The nanobody described here covered a largely hydrophobic patch of helices and adjoining loops on a helix-turn-helix domain from Eubacteriales. Every structure and every judgment of binding below was predicted by computation, and none was measured.

Target sequence: MPNLKLKAERELKAVNQSEVAKYLGISPNTYWSKENGKTEFTISEAKKLAEYFGVSVMELFFNNLDNNKLTM

Starting nanobody: DVQLVESGGGLVQPGGSLRLSCAASGFTSTIIEMGWFRQAPGKEREFIGSIDVGSGRTFYAVSEKGRFTISRDNSKNTLYLQMNSLRPEDTAVYYCAADADRGGDLATYWGQGTLVTVSS

This is the structural model for those sequences.
């Protein structure tokens, strides 16, 4: 599931995936996989992104259709 | 795992106030952030605000303008949402959420939700 909030924040800041990947110290393909929900961000990566975009970790990594506890 | 249970929802008249609670249990020492979301009928779940457990710093959605206050009781692992000047458009299921550190990965836990209805 793509992270729509993260994509929206990136587009608002007018940066592409490659630029954000460089900020995190990962490859653009690795970043693409994480933004599209194929793999997860680490806590360290999530905190860096929250600071970079000026929002809380929870707001940035909220997913309307997923949760990690009891999705029935 | 972390479990979250919301309470305090109900029927309230426009202009009224309501205080929601969220009790956390389980591996609460791994929680790094707790927050509130809501979902009105036919709409996507919406972030309201959160509190960083370590620092106590609060965050509110840009759209949130001062009618709601988030607080937390560290000794009870209980999150609160104080809602004032309620309007019919605040009618929604309100969800508590917690972000936890699961082996270096971010894990998000959700409560079952508590219904708030604002109607005369």
């Amino acid at each position: 599931m793509p992270n729509l909030k993260l994509k929206a924040e990136r587009e608002l800041k007018a940066v592409n995936q490659s630029e954000v990947a460089k900020y995190l110290g990962i490859s653009p393909n690795t970043y693409w996989s994480k933004e599209n929900g194929k793999t997860e961000f680490t806590i360290s990566e999530a905190k860096k992104l929250a600071e970079y975009f000026g929002v809380s970790v929870m707001e940035l990594f909220f997913n309307n259709l997923d949760n990690n506890k009891l999705t029935m | 795992d972390v479990q979250l249970v919301e309470s305090g929802g109900g029927l309230v008249q426009p202009g009224g106030s309501l205080r929601l609670s969220c009790a956390a249990s389980g591996f609460t020492s791994t929680i790094i952030e707790m927050g509130w979301f809501r979902q009105a009928p036919g709409k996507e779940r919406e972030f309201i605000g959160s509190i960083d457990v370590g620092s106590g710093r609060t965050f509110y959605a840009v759209s949130e303008k001062g009618r709601f206050t988030i607080s937390r009781d560290n000794s009870k692992n209980t999150l609160y949402l104080q809602m004032n000047s309620l309007r019919p458009e605040d009618t929604a299921v309100y969800y508590c959420a917690a972000d936890a550190d699961r082996g270096g990965d971010l894990a998000t836990y959700w409560g079952q939700g508590t219904l708030v209805t604002v109607s005369s």

Residues are numbered sequentially along each chain, not by an antibody scheme. At the outset, target Met58 lay against binder Glu33, Phe37, Phe47, Ala97 and Asp99, and target Phe62 met the binder's framework. CDR1 and CDR3 covered target Ile43, while binder Glu33 and Ser50 hydrogen-bonded to target Ser56. All swaps were in the binder, and each step was built on, and compared with, the best design so far.

## Step 1: Ala97Tyr

Ala97 in CDR3, which rested against target Met58, became tyrosine. The calculation strongly disfavored the swap. No reliable binding pose emerged, probably because the aromatic ring could not fit where a methyl group had sat.

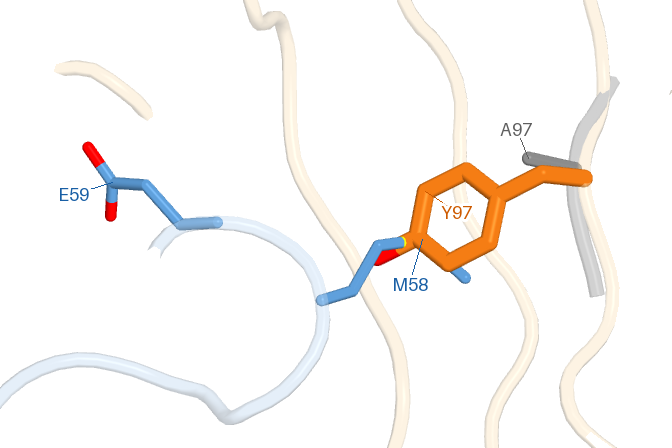
Ala97Tyr laid onto the earlier pose, with the old side chain gray, the new one orange, and target Met58 and Glu59 blue. The close-ups each come from a single predicted structure, whose polar contacts are dashed; some don't hold up in repeat predictions, and the text doesn't count them.

## Step 2: Phe59Gln and Asp101Val

Phe59Gln replaced a CDR2 ring lying on target Ser56, and Asp101Val replaced a CDR3 residue touching target Ile43. The pair was disfavored. The binder could not be placed with confidence, and neither swap could be singled out as the cause.

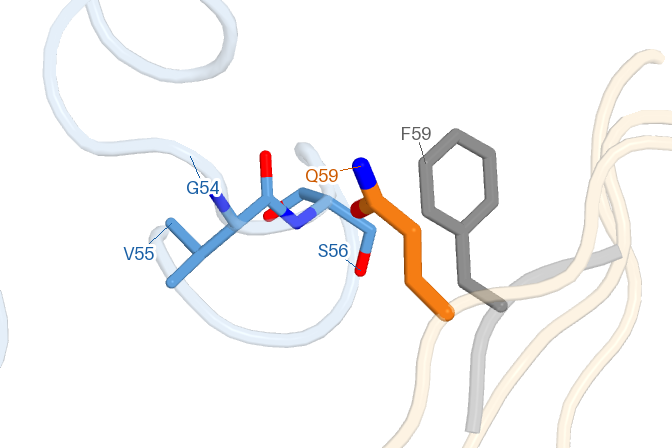
Phe59Gln beside target Gly54, Val55 and Ser56.

## Step 3: Asp99Leu and Asp105Tyr

Two CDR3 aspartates changed: Asp99, against target Met58, became leucine, and Asp105, which grazed target Ile43, became tyrosine. The calculation favored this variant, and both swaps were carried forward. Leu99 contacted target Val57, Met58 and Phe62, while Tyr105 lay along target Glu40, Phe41 and Thr42. Removing a charge from a hydrophobic patch and covering more of the loop could both have helped.

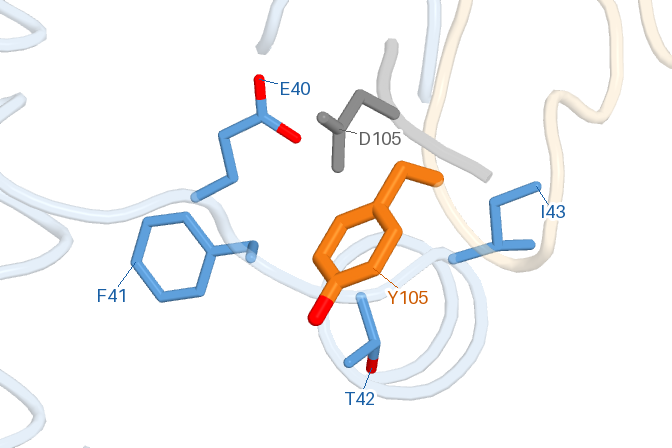
Asp105Tyr beside target Glu40, Phe41, Thr42 and Ile43.

## Step 4: Thr108Ala

Thr108 in CDR3, in contact with target Phe62, was trimmed to alanine. This was favored and kept. Ala108 touched target Leu65 as well as Phe62, and binder Arg45 gained a hydrogen bond to target Asn63. The smaller, nonpolar side chain may have let the surfaces settle closer.

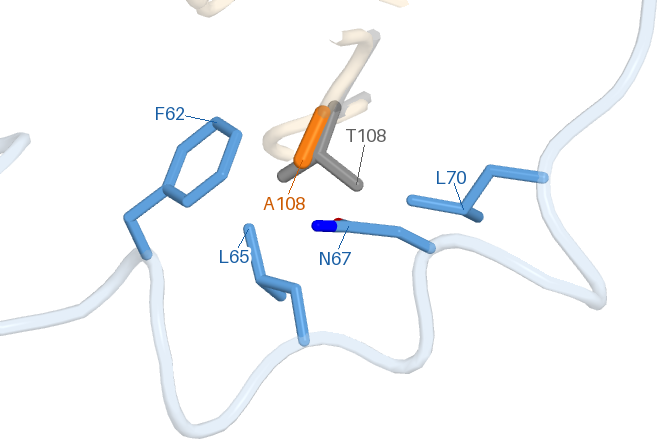
Thr108Ala, with the old binder laid onto the new pose, near target Phe62, Leu65, Asn67 and Leu70.

## Step 5: Leu99Ser

Serine replaced Leu99, which had nestled among target Val57, Met58 and Phe62. The calculation disfavored it, so leucine stayed. Ser99 reached only Phe62, and binder Arg45 lost its bond to target Asn63. A short polar side chain presumably left this hydrophobic patch underfilled.

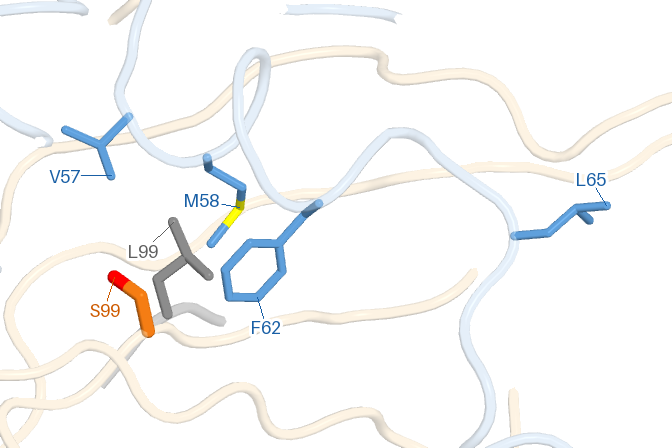
Leu99Ser beside target Val57, Met58, Phe62 and Leu65.

## Step 6: Ser50Phe

Ser50 in CDR2, which hydrogen-bonded to target Ser56 and touched target Met58, became phenylalanine. The swap was strongly disfavored, and no dependable pose was found. Phenylalanine has no hydroxyl to make that bond and was probably too bulky for the site.

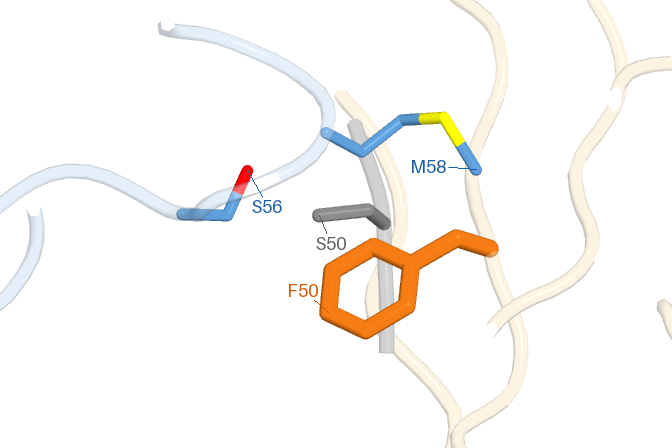
Ser50Phe beside target Ser56 and Met58.

## Step 7: Gly35Lys and Ala100Val

Gly35Lys altered a CDR1 position in faint contact with target Met58, and Ala100Val a CDR3 position with no consistent partner. The calculation heavily disfavored the pair and gave no trustworthy complex. A long charged side chain beside Met58 was the likelier cause, although the swaps were not tested apart.

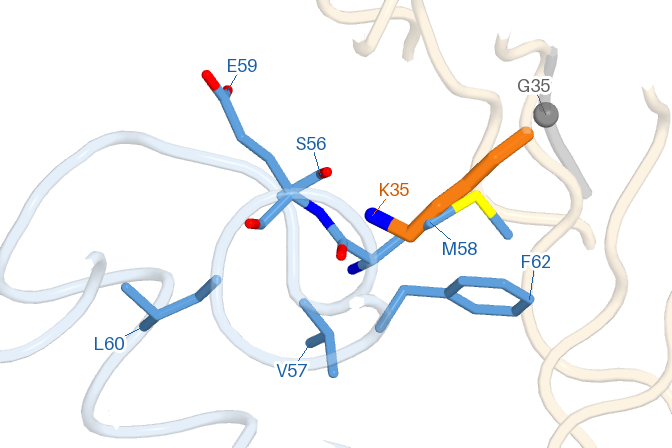
Gly35Lys laid onto the earlier pose, near target Ser56 through Leu60 and Phe62.

## Step 8: Met34Trp and Ala108Gly

Met34 in CDR1, which only brushed target Met58, became tryptophan, and Ala108, against target Phe62 and Leu65, became glycine. The combination was favored and became the best design so far. Trp34 still hardly met the target, but the backbones of binder Gly108 and Trp110 now hydrogen-bonded to that of target Lys69. Binder Arg45 also gained a backbone bond to target Asn63. Glycine may have eased pairing with the target's tail, though an indirect contribution from Trp34 could not be excluded.

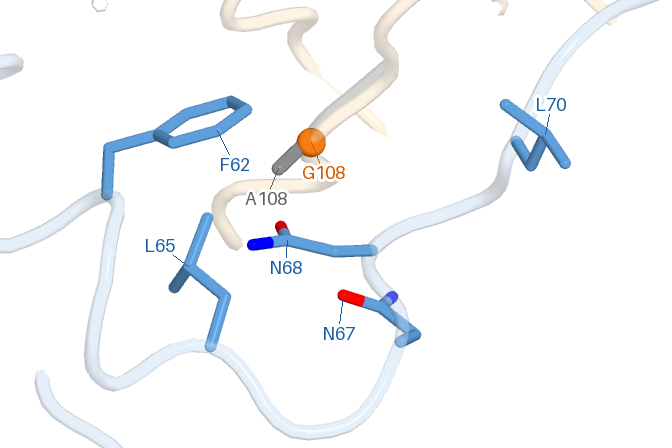
Ala108Gly near target Phe62, Leu65, Asn67, Asn68 and Leu70.

## Step 9: Ala97Leu

Ala97, by now touching target Met58 and Phe62, was enlarged to leucine. The calculation disfavored the change. Leu97 kept both partners, but the pose shifted: binder Leu4 lost its backbone bond to target Thr71, and binder Arg45 lost its contact with target Phe62 and backbone bond to target Asn63. As with tyrosine, there seemed to be too little room.

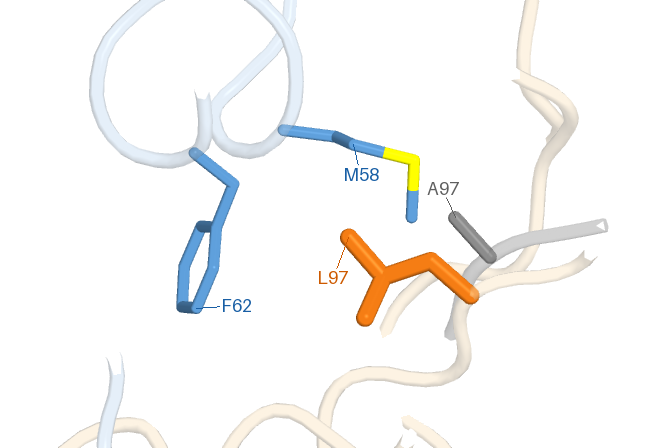
Ala97Leu beside target Met58 and Phe62.

## Step 10: Tyr105Arg

Arginine took the place of Tyr105, which had covered target Glu40, Phe41 and Thr42. This variant was disfavored. Arg105 formed a salt bridge with Glu40 but gave up the ring's packing. Backbone bonds from binder Gly104 to target Ile43 and binder Arg45 to target Asn63 disappeared, as did the contact of binder Leu106 with target Val57. The charge pair apparently could not replace a broad fit along the loop.

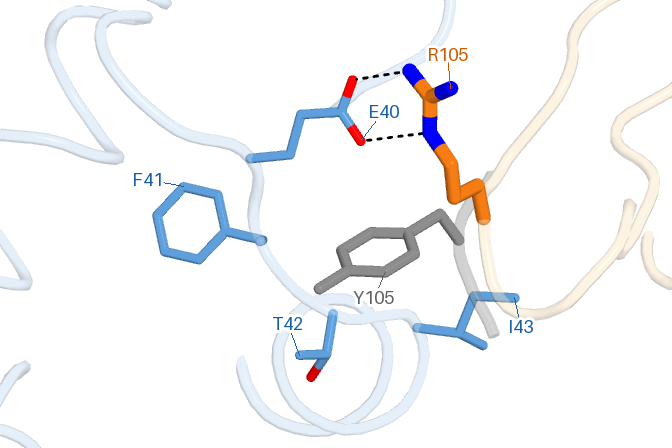
Tyr105Arg beside target Glu40, Phe41, Thr42 and Ile43.

## Step 11: Ala100Arg and Tyr105Trp

Ala100, at the fringe of target Ile43, became arginine, while Tyr105, on target Glu40 through Thr42, became tryptophan. Together they were disfavored. Trp105 kept the tyrosine's partners, Arg100 found no stable one, and binder Arg45 came away from target Phe62. The contacts did not reveal which swap was responsible.

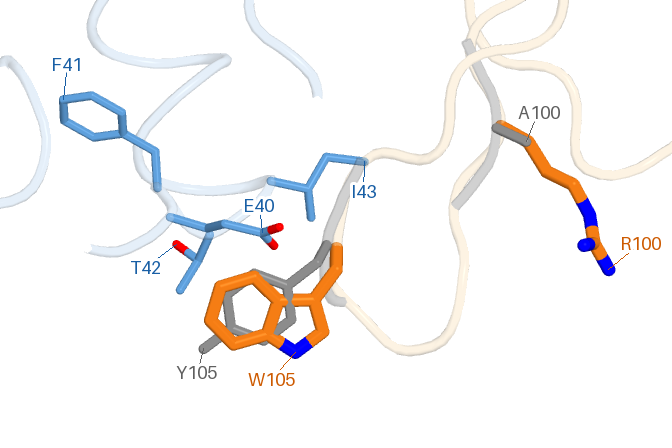
Tyr105Trp and Ala100Arg near target Glu40 through Ile43.

## Step 12: Tyr109Trp

Tyr109 in CDR3, which leaned on target Lys69 and Thr71, became tryptophan. The calculation was essentially indifferent, and tyrosine was retained. Trp109 touched the same residues, although binder Arg45 lost contact with target Phe62. Either ring seemed adequate against the tail.

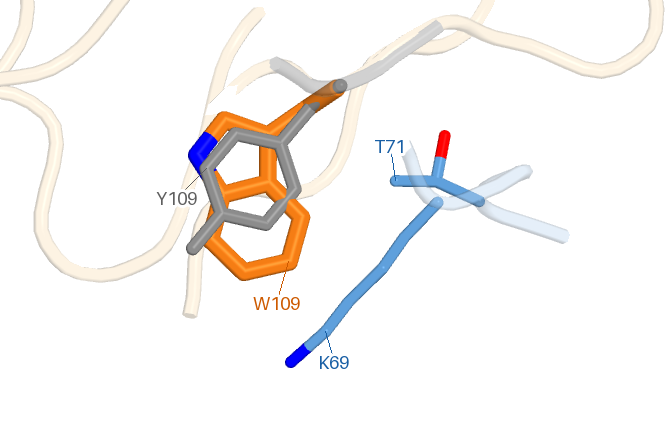
Tyr109Trp beside target Lys69 and Thr71.

## Step 13: Asp52Asn and Gly108Ala

Asp52Asn changed a CDR2 residue with no lasting target contact, and Gly108Ala restored a methyl group where the backbone bonded to target Lys69. The pair was disfavored. Ala108 kept that bond and touched target Phe62, Leu65 and Asn68, but binder Tyr109 left target Thr71 and binder Arg45 lost its backbone bond to target Asn63. The methyl may have nudged the tail aside, though Asn52 could also have mattered.

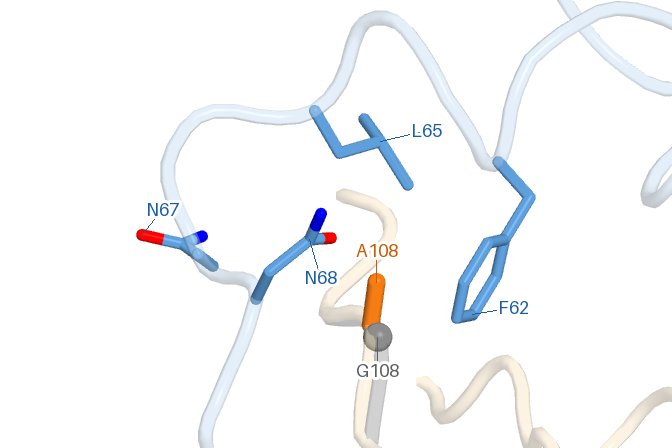
Gly108Ala near target Phe62, Leu65, Asn67 and Asn68.

## Step 14: Phe59Leu

Binder Phe59, then lying over target Val55 and Ser56, became leucine. The swap was neither favored nor disfavored, and phenylalanine remained. Leu59 touched only Ser56, and binder Arg45 lost its backbone bond to target Asn63. A smaller hydrophobic side chain apparently sufficed here.

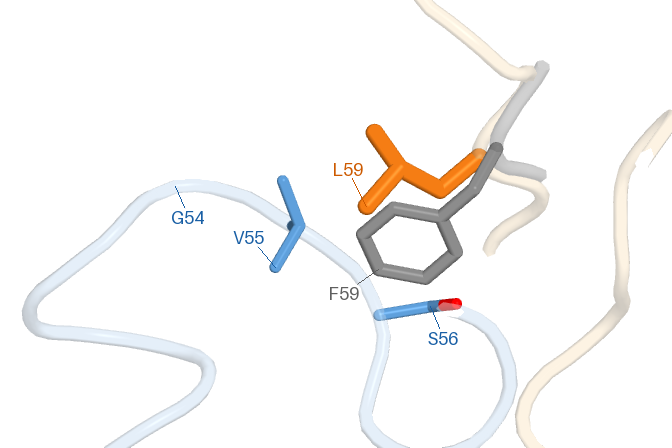
Phe59Leu beside target Gly54, Val55 and Ser56.

## Step 15: Leu106Phe

Leu106 in CDR3, seated among target Ile43, Val57, Phe61 and Leu65, became phenylalanine. The calculation strongly disfavored it. The ring reached target Ala46 but lost Phe61, and binder Arg45 parted from target Phe62. These modest changes did not fully explain so large a penalty, but the pocket may have suited a branched side chain better than a flat ring.

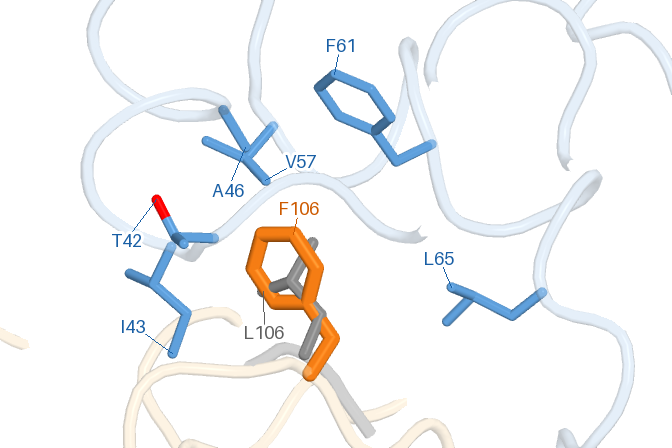
Leu106Phe among target Ile43, Ala46, Val57, Phe61 and Leu65.

## Step 16: Gly108Arg

Gly108, whose backbone paired with target Lys69, became arginine. The result was disfavored. Arg108 hydrogen-bonded to the backbone of target Phe61 and touched target Phe62, but no longer paired with Lys69. Binder Leu4 and Arg45 lost the same contacts as in step 9. The long side chain probably displaced the tail.

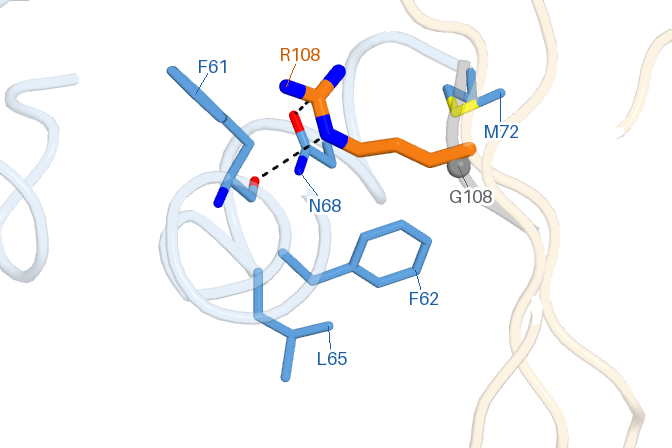
Gly108Arg near target Phe61, Phe62, Leu65, Asn68 and Met72.

## Step 17: Asp101Asn and Gly108Tyr

Asp101, against target Ile43, became asparagine, and Gly108, bonded to target Lys69, became tyrosine. The calculation disfavored the combination. Asn101 stayed on Ile43, while Tyr108 traded the backbone bond for contact with target Phe61 and Phe62. The losses at binder Leu4 and Arg45 recurred, pointing to bulk at position 108 without ruling out Asn101.

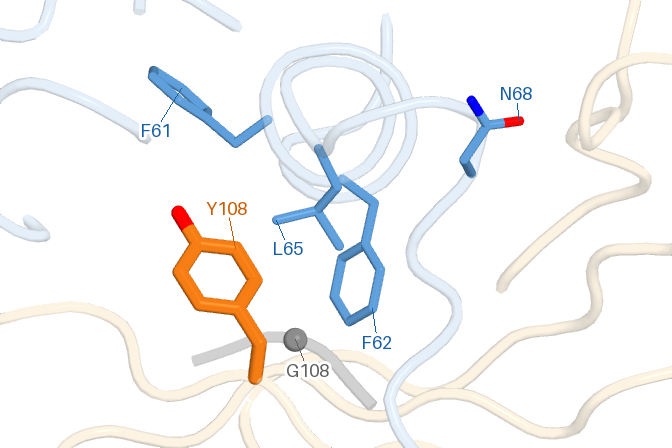
Gly108Tyr near target Phe61, Phe62, Leu65 and Asn68.

## Step 18: Leu99Asp and Leu106Trp

Leu99, on target Val57, Met58 and Phe62, reverted to aspartate, and Leu106, among target Ile43, Val57, Phe61 and Leu65, became tryptophan. This variant was strongly disfavored and yielded no convincing pose. A buried charge and an oversized ring were both plausible causes, in line with earlier swaps at these positions.

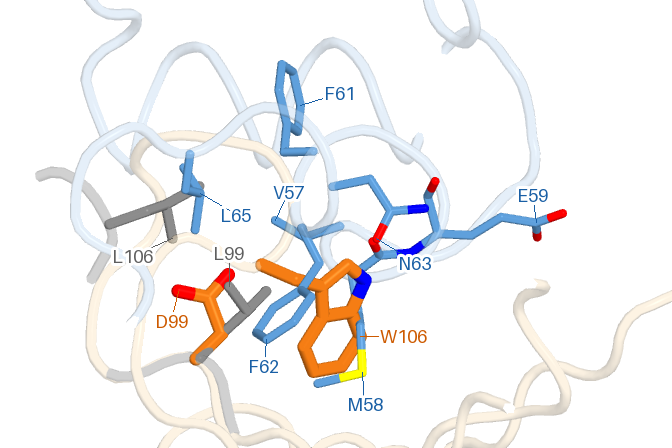
Leu106Trp and Leu99Asp laid onto the earlier pose, near target Val57, Met58, Phe61, Phe62 and Leu65.

## The final design and what the target wanted

The best design overall came from step 8 and differed from the start by Met34Trp, Asp99Leu, Asp105Tyr and Thr108Gly. The calculation strongly favored it over the start, and its interface was predicted with confidence.

Final nanobody: DVQLVESGGGLVQPGGSLRLSCAASGFTSTIIEWGWFRQAPGKEREFIGSIDVGSGRTFYAVSEKGRFTISRDNSKNTLYLQMNSLRPEDTAVYYCAALADRGGYLAGYWGQGTLVTVSS

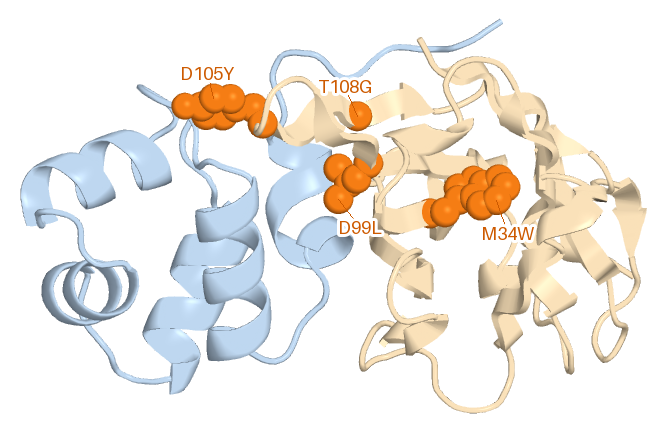
The final complex, with the target pale blue, the binder pale orange, and side chains that differ from the start as orange spheres.

The predictions favored a snug hydrophobic cover over target Ile43, Val57, Met58, Phe61, Phe62 and Leu65. Leucines at binder positions 99 and 106 supplied much of it, supported by framework Phe37, Phe47 and Trp110. Close to target Met58, they favored small binder residues, namely Ala97, Ser50 and probably Gly35, with Glu33 and Ser50 providing hydrogen bonds to target Ser56.

At the edges, the predictions favored tyrosine at binder position 105, along target Glu40 through Thr42. They also favored minimal bulk at position 108, where the backbones of binder Gly108 and Trp110 paired with the target's tail. Binder positions 59 and 109 were more tolerant, accepting leucine and tryptophan respectively.

The changes to avoid, by these predictions, were larger side chains at binder positions 50, 97, 106 and 108, short polar or charged ones at 99, and a salt bridge gained at the expense of packing at 105.